Substitutions in a nanobody directed at a Nocardioides transcriptional regulator

The target is a helix-turn-helix transcriptional regulator from Nocardioides.

Target sequence: MPETAPPTTPQASSTGAPTDGSTASTLALSAREAQVIGLIVQGLSNDEIAATVFLSINSVKTYIRTAYRKIGVTRRAQAVVWGMTHGFAPDQGNGSRPD

Starting nanobody (VHH), numbered sequentially along the chain: QLQLVESGGGLVQPGGSLRLSCAASGFIFFIFKHAWVRQPHGKGLEYIATIYLDGSNTVYSDSVKGRFTISRDNAKNTLYLQMNSLKPEDTAMYYCARLAFRGKRLELDYKGQGTQVTVSS

In silico complex, binder last:
């Protein structure tokens, strides 16, 4: 099997220890962690995220905690900034929108 | 560069079927909701089908419900629209769209160049 499971996952396989790095290293976000970070960048609350991905709020909180550790942040605002600089943000006022 | 590239349009007789595809690149496809929107000549955009991140939840406009099916393949970064029982009023330019929240409102963030569907009676 390939090191990355599905080709839609944005990151390659990690180097293997069960502890995610305590530094700003982004070894690999899981698909769920990446989806949750994307929705945080879009401004959703934890409840709204849970409804969007059909998970319990406790599962969402767990994915947030593990995602924050992997990307090296401790606060939601820091996660938003990280996501905006790493390809998780939607277009900022430059879309092909109809009138 | 962010791209959404639609294909599969064409000329079809009433009652016929088409399958549209949309190849996504340059962004993380599976973290966004997506939609198919259409624009009949000289008219505004109509949202016709929306799909959630994992593909398990879908929303359709009344005009296409029961005839059209949206799906996504997150492994292939591809969005699909299966169109059955086509009618002349389905004639339009069809666009693949990425959706994003702005505040509490889900809005069209980016759309492709479109693929023409013409249903000739």
């Amino acid at each position: 099997m390939p090191e990355t499971a599905p080709p839609t996952t944005p990151q390659a396989s990690s180097t293997g220890a069960p502890t995610d790095g305590s530094t700003a290293s982004t070894l690999a976000l899981s698909a769920r962690e990446a989806q949750v970070i994307g929705l945080i960048v879009q401004g959703l609350s934890n409840d709204e995220i849970a409804a969007t991905v059909f998970l319990s709020i406790n599962s969402v909180k767990t994915y947030i905690r593990t995602a924050y550790r992997k990307i090296g942040v401790t606060r939601r605002a820091q996660a938003v900034v990280w996501g905006m600089t790493h390809g998780f943000a939607p277009d900022q006022g430059n879309g092909s929108r109809p009138d | 560069q962010l791209q959404l590239v639609e294909s599969g349009g064409g000329l079809v007789q009433p009652g016929g079927s088409l399958r549209l595809s949309c190849a996504a690149s340059g962004f993380i496809f599976f973290i966004f909701k997506h939609a198919w929107v259409r624009q009949p000549h000289g008219k505004g955009l109509e949202y016709i089908a929306t799909i959630y991140l994992d593909g398990s939840n879908t929303v359709y406009s009344d005009s296409v419900k029961g005839r059209f099916t949206i799906s996504r393949d997150n492994a292939k970064n591809t969005l699909y629209l299966q169109m059955n029982s086509l009618k002349p009023e389905d004639t339009a330019m069809y666009y693949c769209a990425r959706l994003a929240f702005r505040g509490k409102r889900l809005e069209l963030d980016y759309k492709g160049q479109g693929t023409q569907v013409t249903v000739s009676s």

All structures here are predicted, and each binding outcome is computed from the modelled interface rather than measured.

The Phe30Asn mutant leaves predicted binding about unchanged. Nanobody Phe30 rests against Ala31, Ala34 and Gln35 on a target helix, whereas asparagine keeps only the hydrogen bond from its backbone to Gln35. The aromatic ring therefore seems to add little. The starting sequence remains the working design.

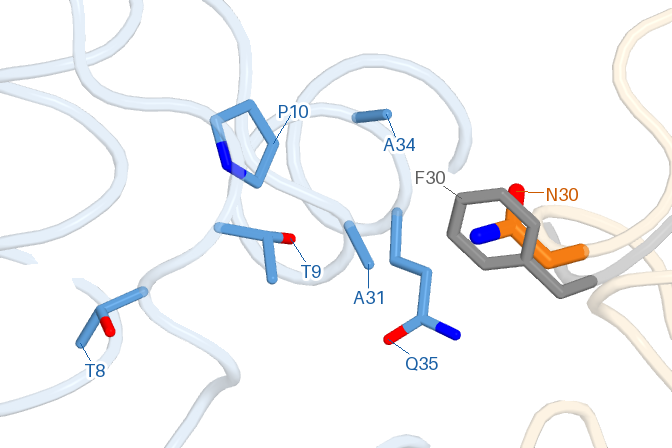
Phe30Asn near target Ala31, Ala34 and Gln35, with the old side chain gray, the new one orange and target residues blue. These views use one predicted model apiece and draw its polar contacts as dashes; the text counts only contacts that most of the models share.

Asn57His is predicted to boost binding greatly. Both side chains lie against Phe54 in a target loop, so no new partner accounts for the gain. The imidazole ring may simply meet the phenyl ring better than a small amide does. His57 enters the working design.

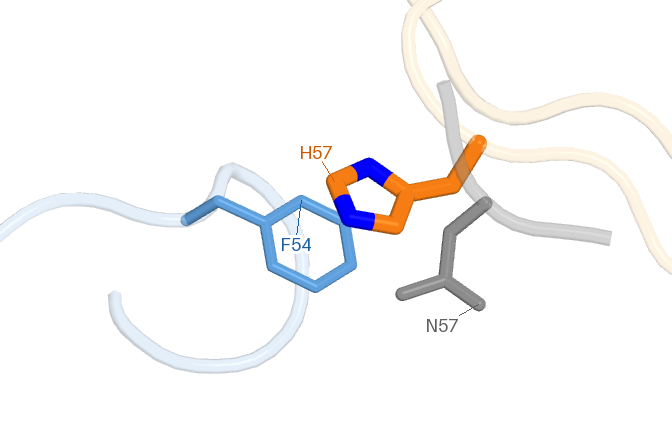
Asn57His beside target Phe54.

With Ile31Trp, predicted affinity decreases sharply. Nanobody Ile31 sits among target Ala34, Gln35 and Phe88, and the mutant cannot be placed on the target with confidence. The indole is probably too large for this space, and isoleucine stays.

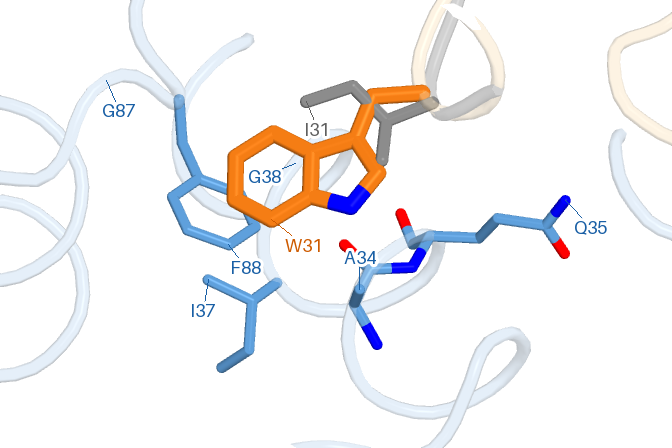
Ile31Trp laid onto the earlier design's pose, among target Ala34, Gln35, Gly38 and Phe88.

Asp109Ser comes out ahead in the prediction. The aspartate touches target Pro90 and Asp91 and hydrogen-bonds to the Asp91 backbone, but it also brings two negative charges together. Serine bonds to the backbone of target Pro90 instead. As the pose shifts, nanobody Arg98 also bonds to that backbone, while nanobody Ala100 leaves the proline. Relief of charge repulsion and the new bonds plausibly explain the gain, and Ser109 is carried forward.

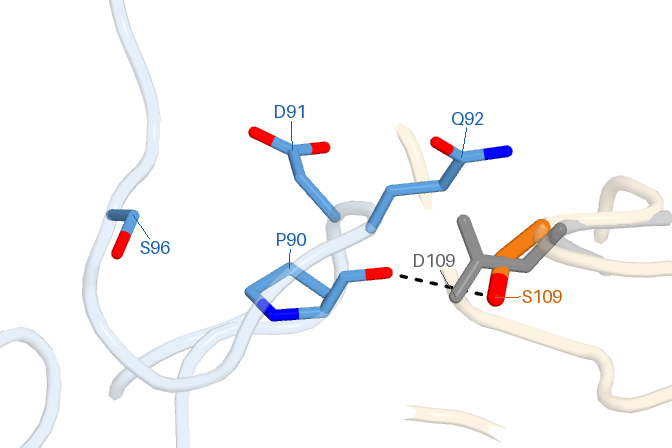
Asp109Ser with target Pro90, Asp91 and Gln92.

The double mutant Phe30Leu/Arg105Lys is predicted to improve binding. Leu30 preserves the side-chain contact and backbone hydrogen bond with target Gln35, and trades target Ala31 and Ala34 for Thr8. The nanobody resettles so that its Ile31 reaches target Gly38, and the backbones of its Ile31 and Leu53 bond to target Gln42 and Gln35, respectively. Neither residue at position 105 makes a lasting target contact, which makes Leu30 the likelier cause, although no mutant separates the two. Both substitutions join the working design.

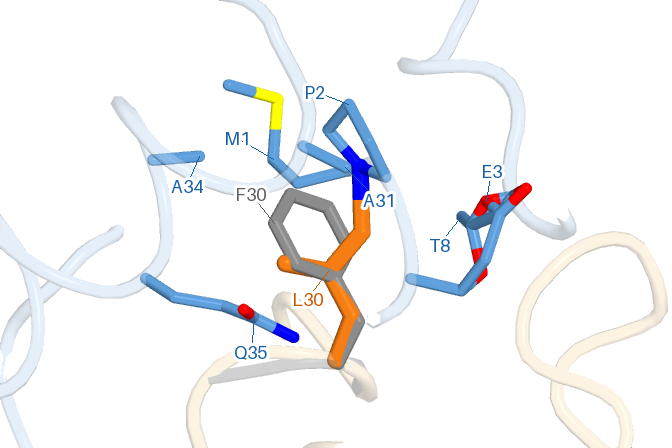
Phe30Leu near target Thr8, Ala31, Ala34 and Gln35, with the old binder laid onto the new pose.

Leu53Phe scores below the working design. Leucine contacts target Gln35 and Leu39; phenylalanine extends to target Thr52 and Val53 as well, but gives up the backbone bond to Gln35. In the altered pose, nanobody Phe101 gains target Thr52, while nanobody Ile31 loses target Gly38 and Gln42, and nanobody Phe32 also leaves Gln42. The larger ring appears to win local contacts at the expense of the fit along the helix, and it is not kept.

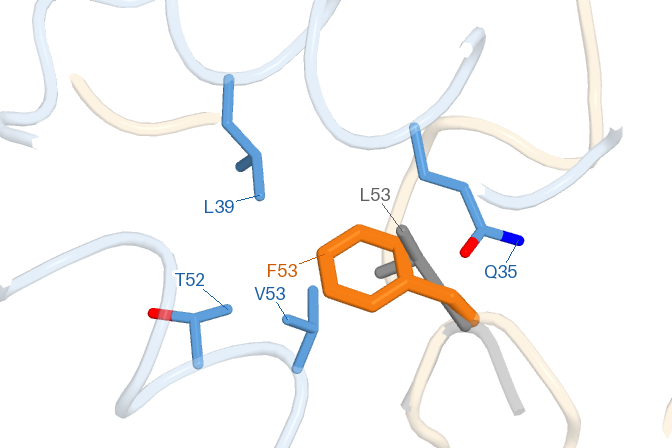
Leu53Phe among target Gln35, Leu39, Thr52 and Val53, with the old binder laid onto the new pose.

Together, Ile28Trp and Ile31Leu are predicted to impair binding severely. Nanobody Ile28 covers target Gly87 and Phe88, whereas tryptophan reaches only Gly87. Leu31 retains target Ala34 and Phe88 and adds Gln35, but loses Gly38 and the backbone bond to Gln42. The pose moves, bringing nanobody Arg98 and Ala100 against target Pro90 and breaking the bond between nanobody Leu53 and target Gln35. This mutant alone cannot apportion the loss, and neither substitution is retained.

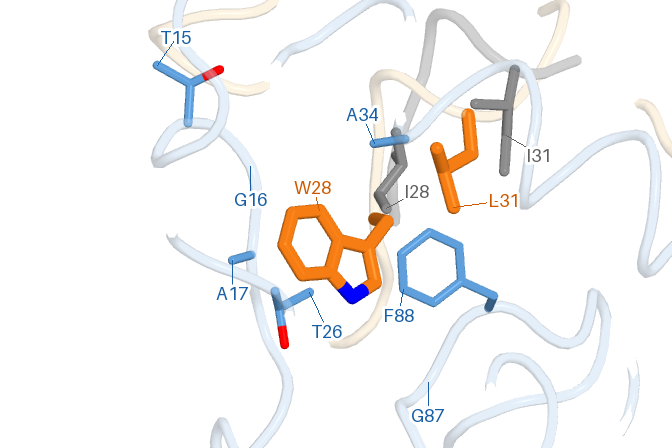
Ile28Trp and Ile31Leu with target Ala34, Gly87 and Phe88.

The Leu53Gln/His57Leu mutant comes out far behind in the prediction. It yields no reliable pose, so its contacts are unknown. One substitution puts a polar amide where leucine met target Leu39, and the other removes the ring beside target Phe54. Either could be costly, and the working design is unchanged.

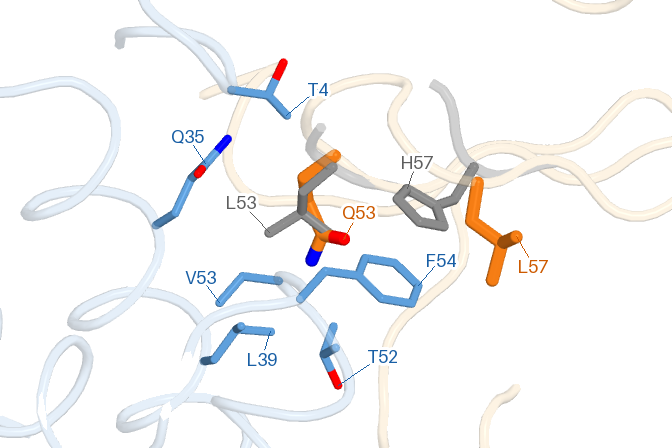
Leu53Gln and His57Leu laid onto the earlier design's pose, near target Gln35, Leu39 and Phe54.

Tyr110Thr scores about level with the working design and is not adopted. Tyrosine only grazes target Pro98, and threonine has no persistent partner. The pose shifts and nanobody Leu53 loses its backbone bond to target Gln35, which suggests that this bond alone is not decisive.

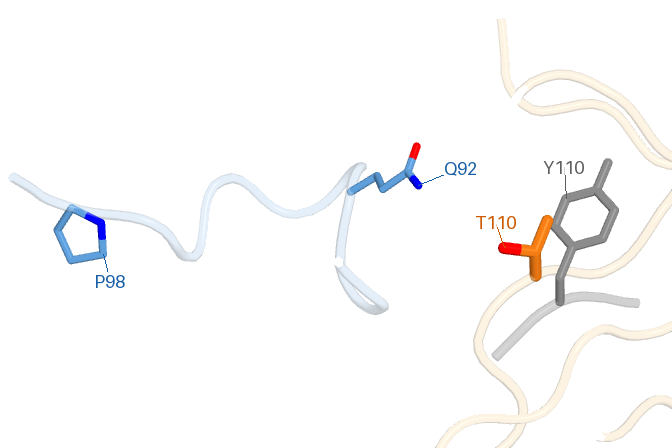
Tyr110Thr near target Gln92 and Pro98.

Leu53Asp is predicted to diminish binding greatly. Leucine lies against target Gln35 and Leu39, while the aspartate mutant has no well-defined placement. Burying a carboxylate against this largely nonpolar patch would probably cost hydration with no opposite charge to compensate. Leu53 stays.

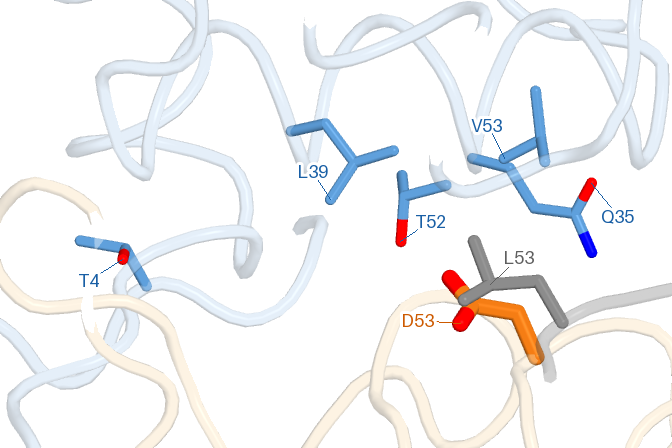
Leu53Asp with target Gln35, Leu39, Thr52 and Val53.

For Tyr110Arg, predicted affinity is essentially unchanged. In a shifted pose, arginine replaces the glancing contact with target Pro98 by a salt bridge to target Asp91. Ion pairs exposed to water often yield little net energy, which may be the case here. The working design keeps tyrosine.

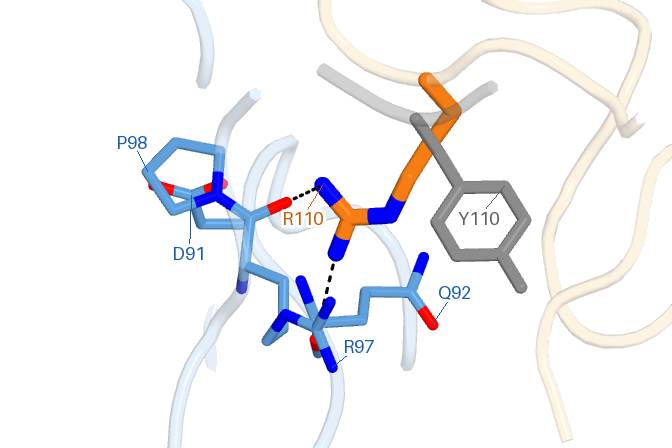
Tyr110Arg near target Asp91, Arg97 and Pro98.

Leu30Asp scores far below the working design. The backbone bond to target Gln35 survives, but the side chain no longer rests on target Thr8 and Gln35, and the displaced nanobody loses the bond from its Leu53 to Gln35. Since the similarly sized asparagine was tolerated in the starting design, the negative charge is a likelier cause than lost packing alone. Leu30 is retained.

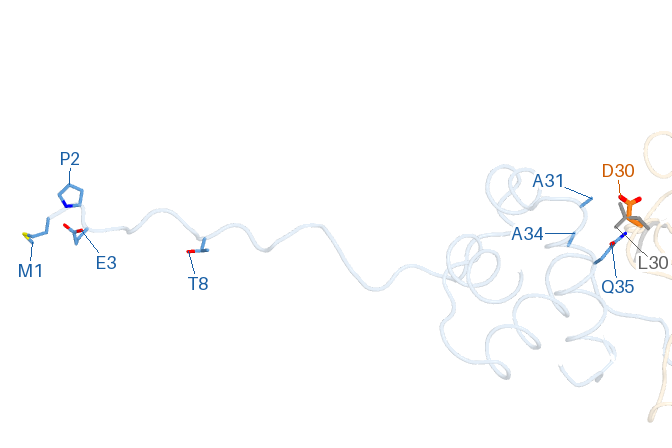
Leu30Asp with target Glu3, Thr8, Ala31 and Gln35.

Ile31Leu on its own is predicted to impair binding strongly. As in the double mutant, the pose changes: nanobody Arg98 and Ala100 meet target Pro90, and nanobody Leu53 loses its bond to target Gln35. Leucine still touches target Ala34, Gly38 and Phe88 and adds Gln35, yet the backbone bond to target Gln42 disappears. The β-branched shape of isoleucine may be what seats this loop against the helix. Leu31 thus suffices for a large predicted loss without Trp28, and it is discarded.

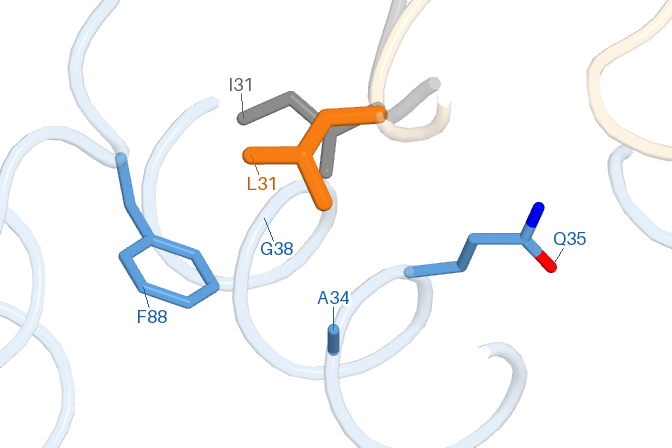
Ile31Leu among target Ala34, Gln35, Gly38 and Phe88.

With His57Met, predicted affinity decreases. Methionine still contacts target Phe54, though the pose shifts and the bond from nanobody Leu53 to target Gln35 is lost. Histidine's advantage over both asparagine and methionine suggests that a flat, rigid ring suits this site, and it remains in the working design.

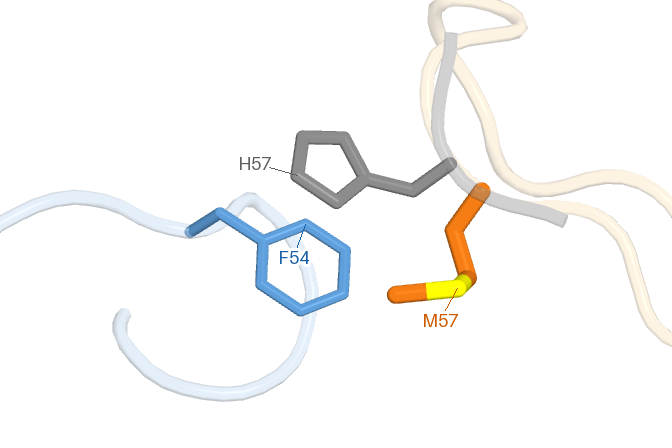
His57Met beside target Phe54.

Leu108Ala makes no appreciable difference to predicted binding. Leucine has no stable contact, whereas alanine touches target Pro98. Target Arg97 forms a salt bridge with nanobody Glu107 but also comes near nanobody Arg102, so attraction and repulsion may offset each other. The substitution is not carried forward.

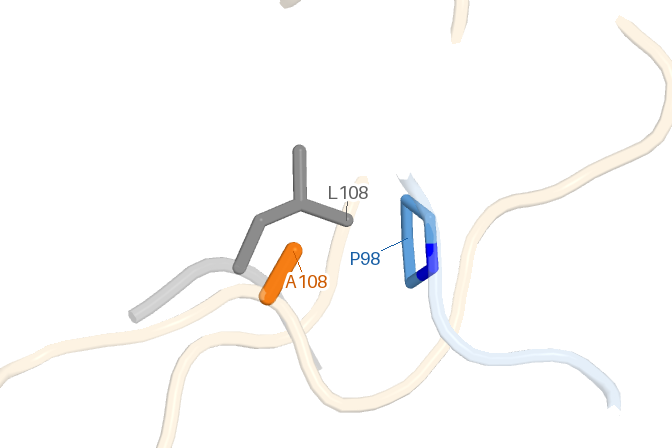
Leu108Ala beside target Pro98.

Gly55Ile combined with Lys104Pro comes out behind in the prediction. Position 55 has no consistent target contact with either residue. Lys104 lies along target Glu48 and forms a salt bridge with it, while proline only brushes target Leu44 and Glu48. The rearranged pose brings nanobody Asp54 against target Phe54 and nanobody Phe101 against target Thr52, and a hydrogen bond joins the backbones of nanobody Gly103 and target Gln42. Loss of the salt bridge may outweigh these gains, but both substitutions also restrict the backbone, and their effects are not separated. Neither is kept.

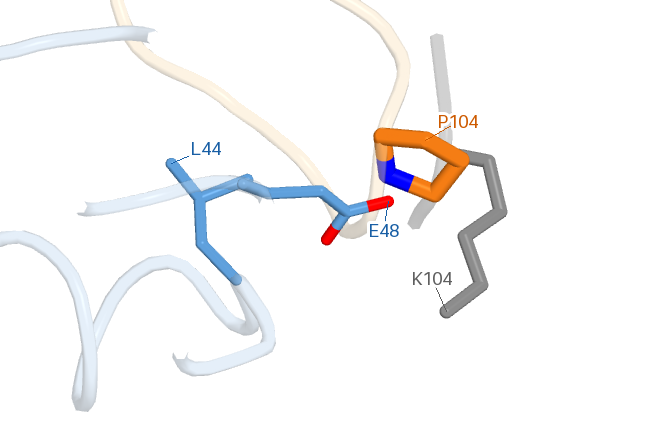
Lys104Pro with target Leu44 and Glu48.

The best design overall carries Phe30Leu, Asn57His, Arg105Lys and Asp109Ser. It scores far above the starting nanobody, and its interface is predicted with confidence.

Final sequence: QLQLVESGGGLVQPGGSLRLSCAASGFIFLIFKHAWVRQPHGKGLEYIATIYLDGSHTVYSDSVKGRFTISRDNAKNTLYLQMNSLKPEDTAMYYCARLAFRGKKLELSYKGQGTQVTVSS

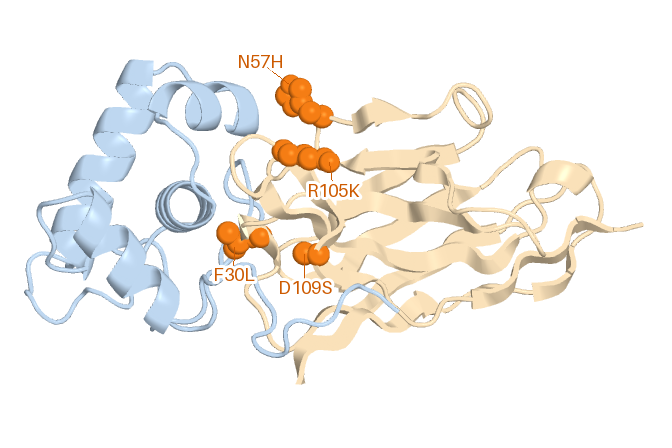
The whole final complex, with the target pale blue, the nanobody pale orange and side chains that differ from the start as orange spheres.

The predictions favor a binder that sets medium-sized aliphatic side chains, at positions 30, 31 and 53, against the target helix spanning Ala34 to Gln42, with backbone hydrogen bonds to target Gln35 and Gln42. Position 31 appears especially sensitive to shape, preferring isoleucine even to its isomer leucine. Leucine is the best residue tried at 53 and also suits 30, although its gain there is seen only alongside Lys105. Histidine is preferred at 57, against target Phe54, and neutral serine is preferred to aspartate at 109, near target Pro90 and Asp91.

In the final model, nanobody Ile28, Phe32 and Arg98 also hold the target loop from Gly87 to Pro90, nanobody Tyr52 adjoins target Phe54, nanobody Phe101 covers target Leu39 and Leu44, and nanobody Lys104 pairs with target Glu48, though none of these is tested singly. The substitutions tried at 108 and 110 matter little, even when they add a salt bridge. The predictions disfavor aspartate at 30, 53 and 109, bulky aromatic rings at 31 and 53, and changes that add contacts locally while pulling nanobody Ile31 away from target Gln42.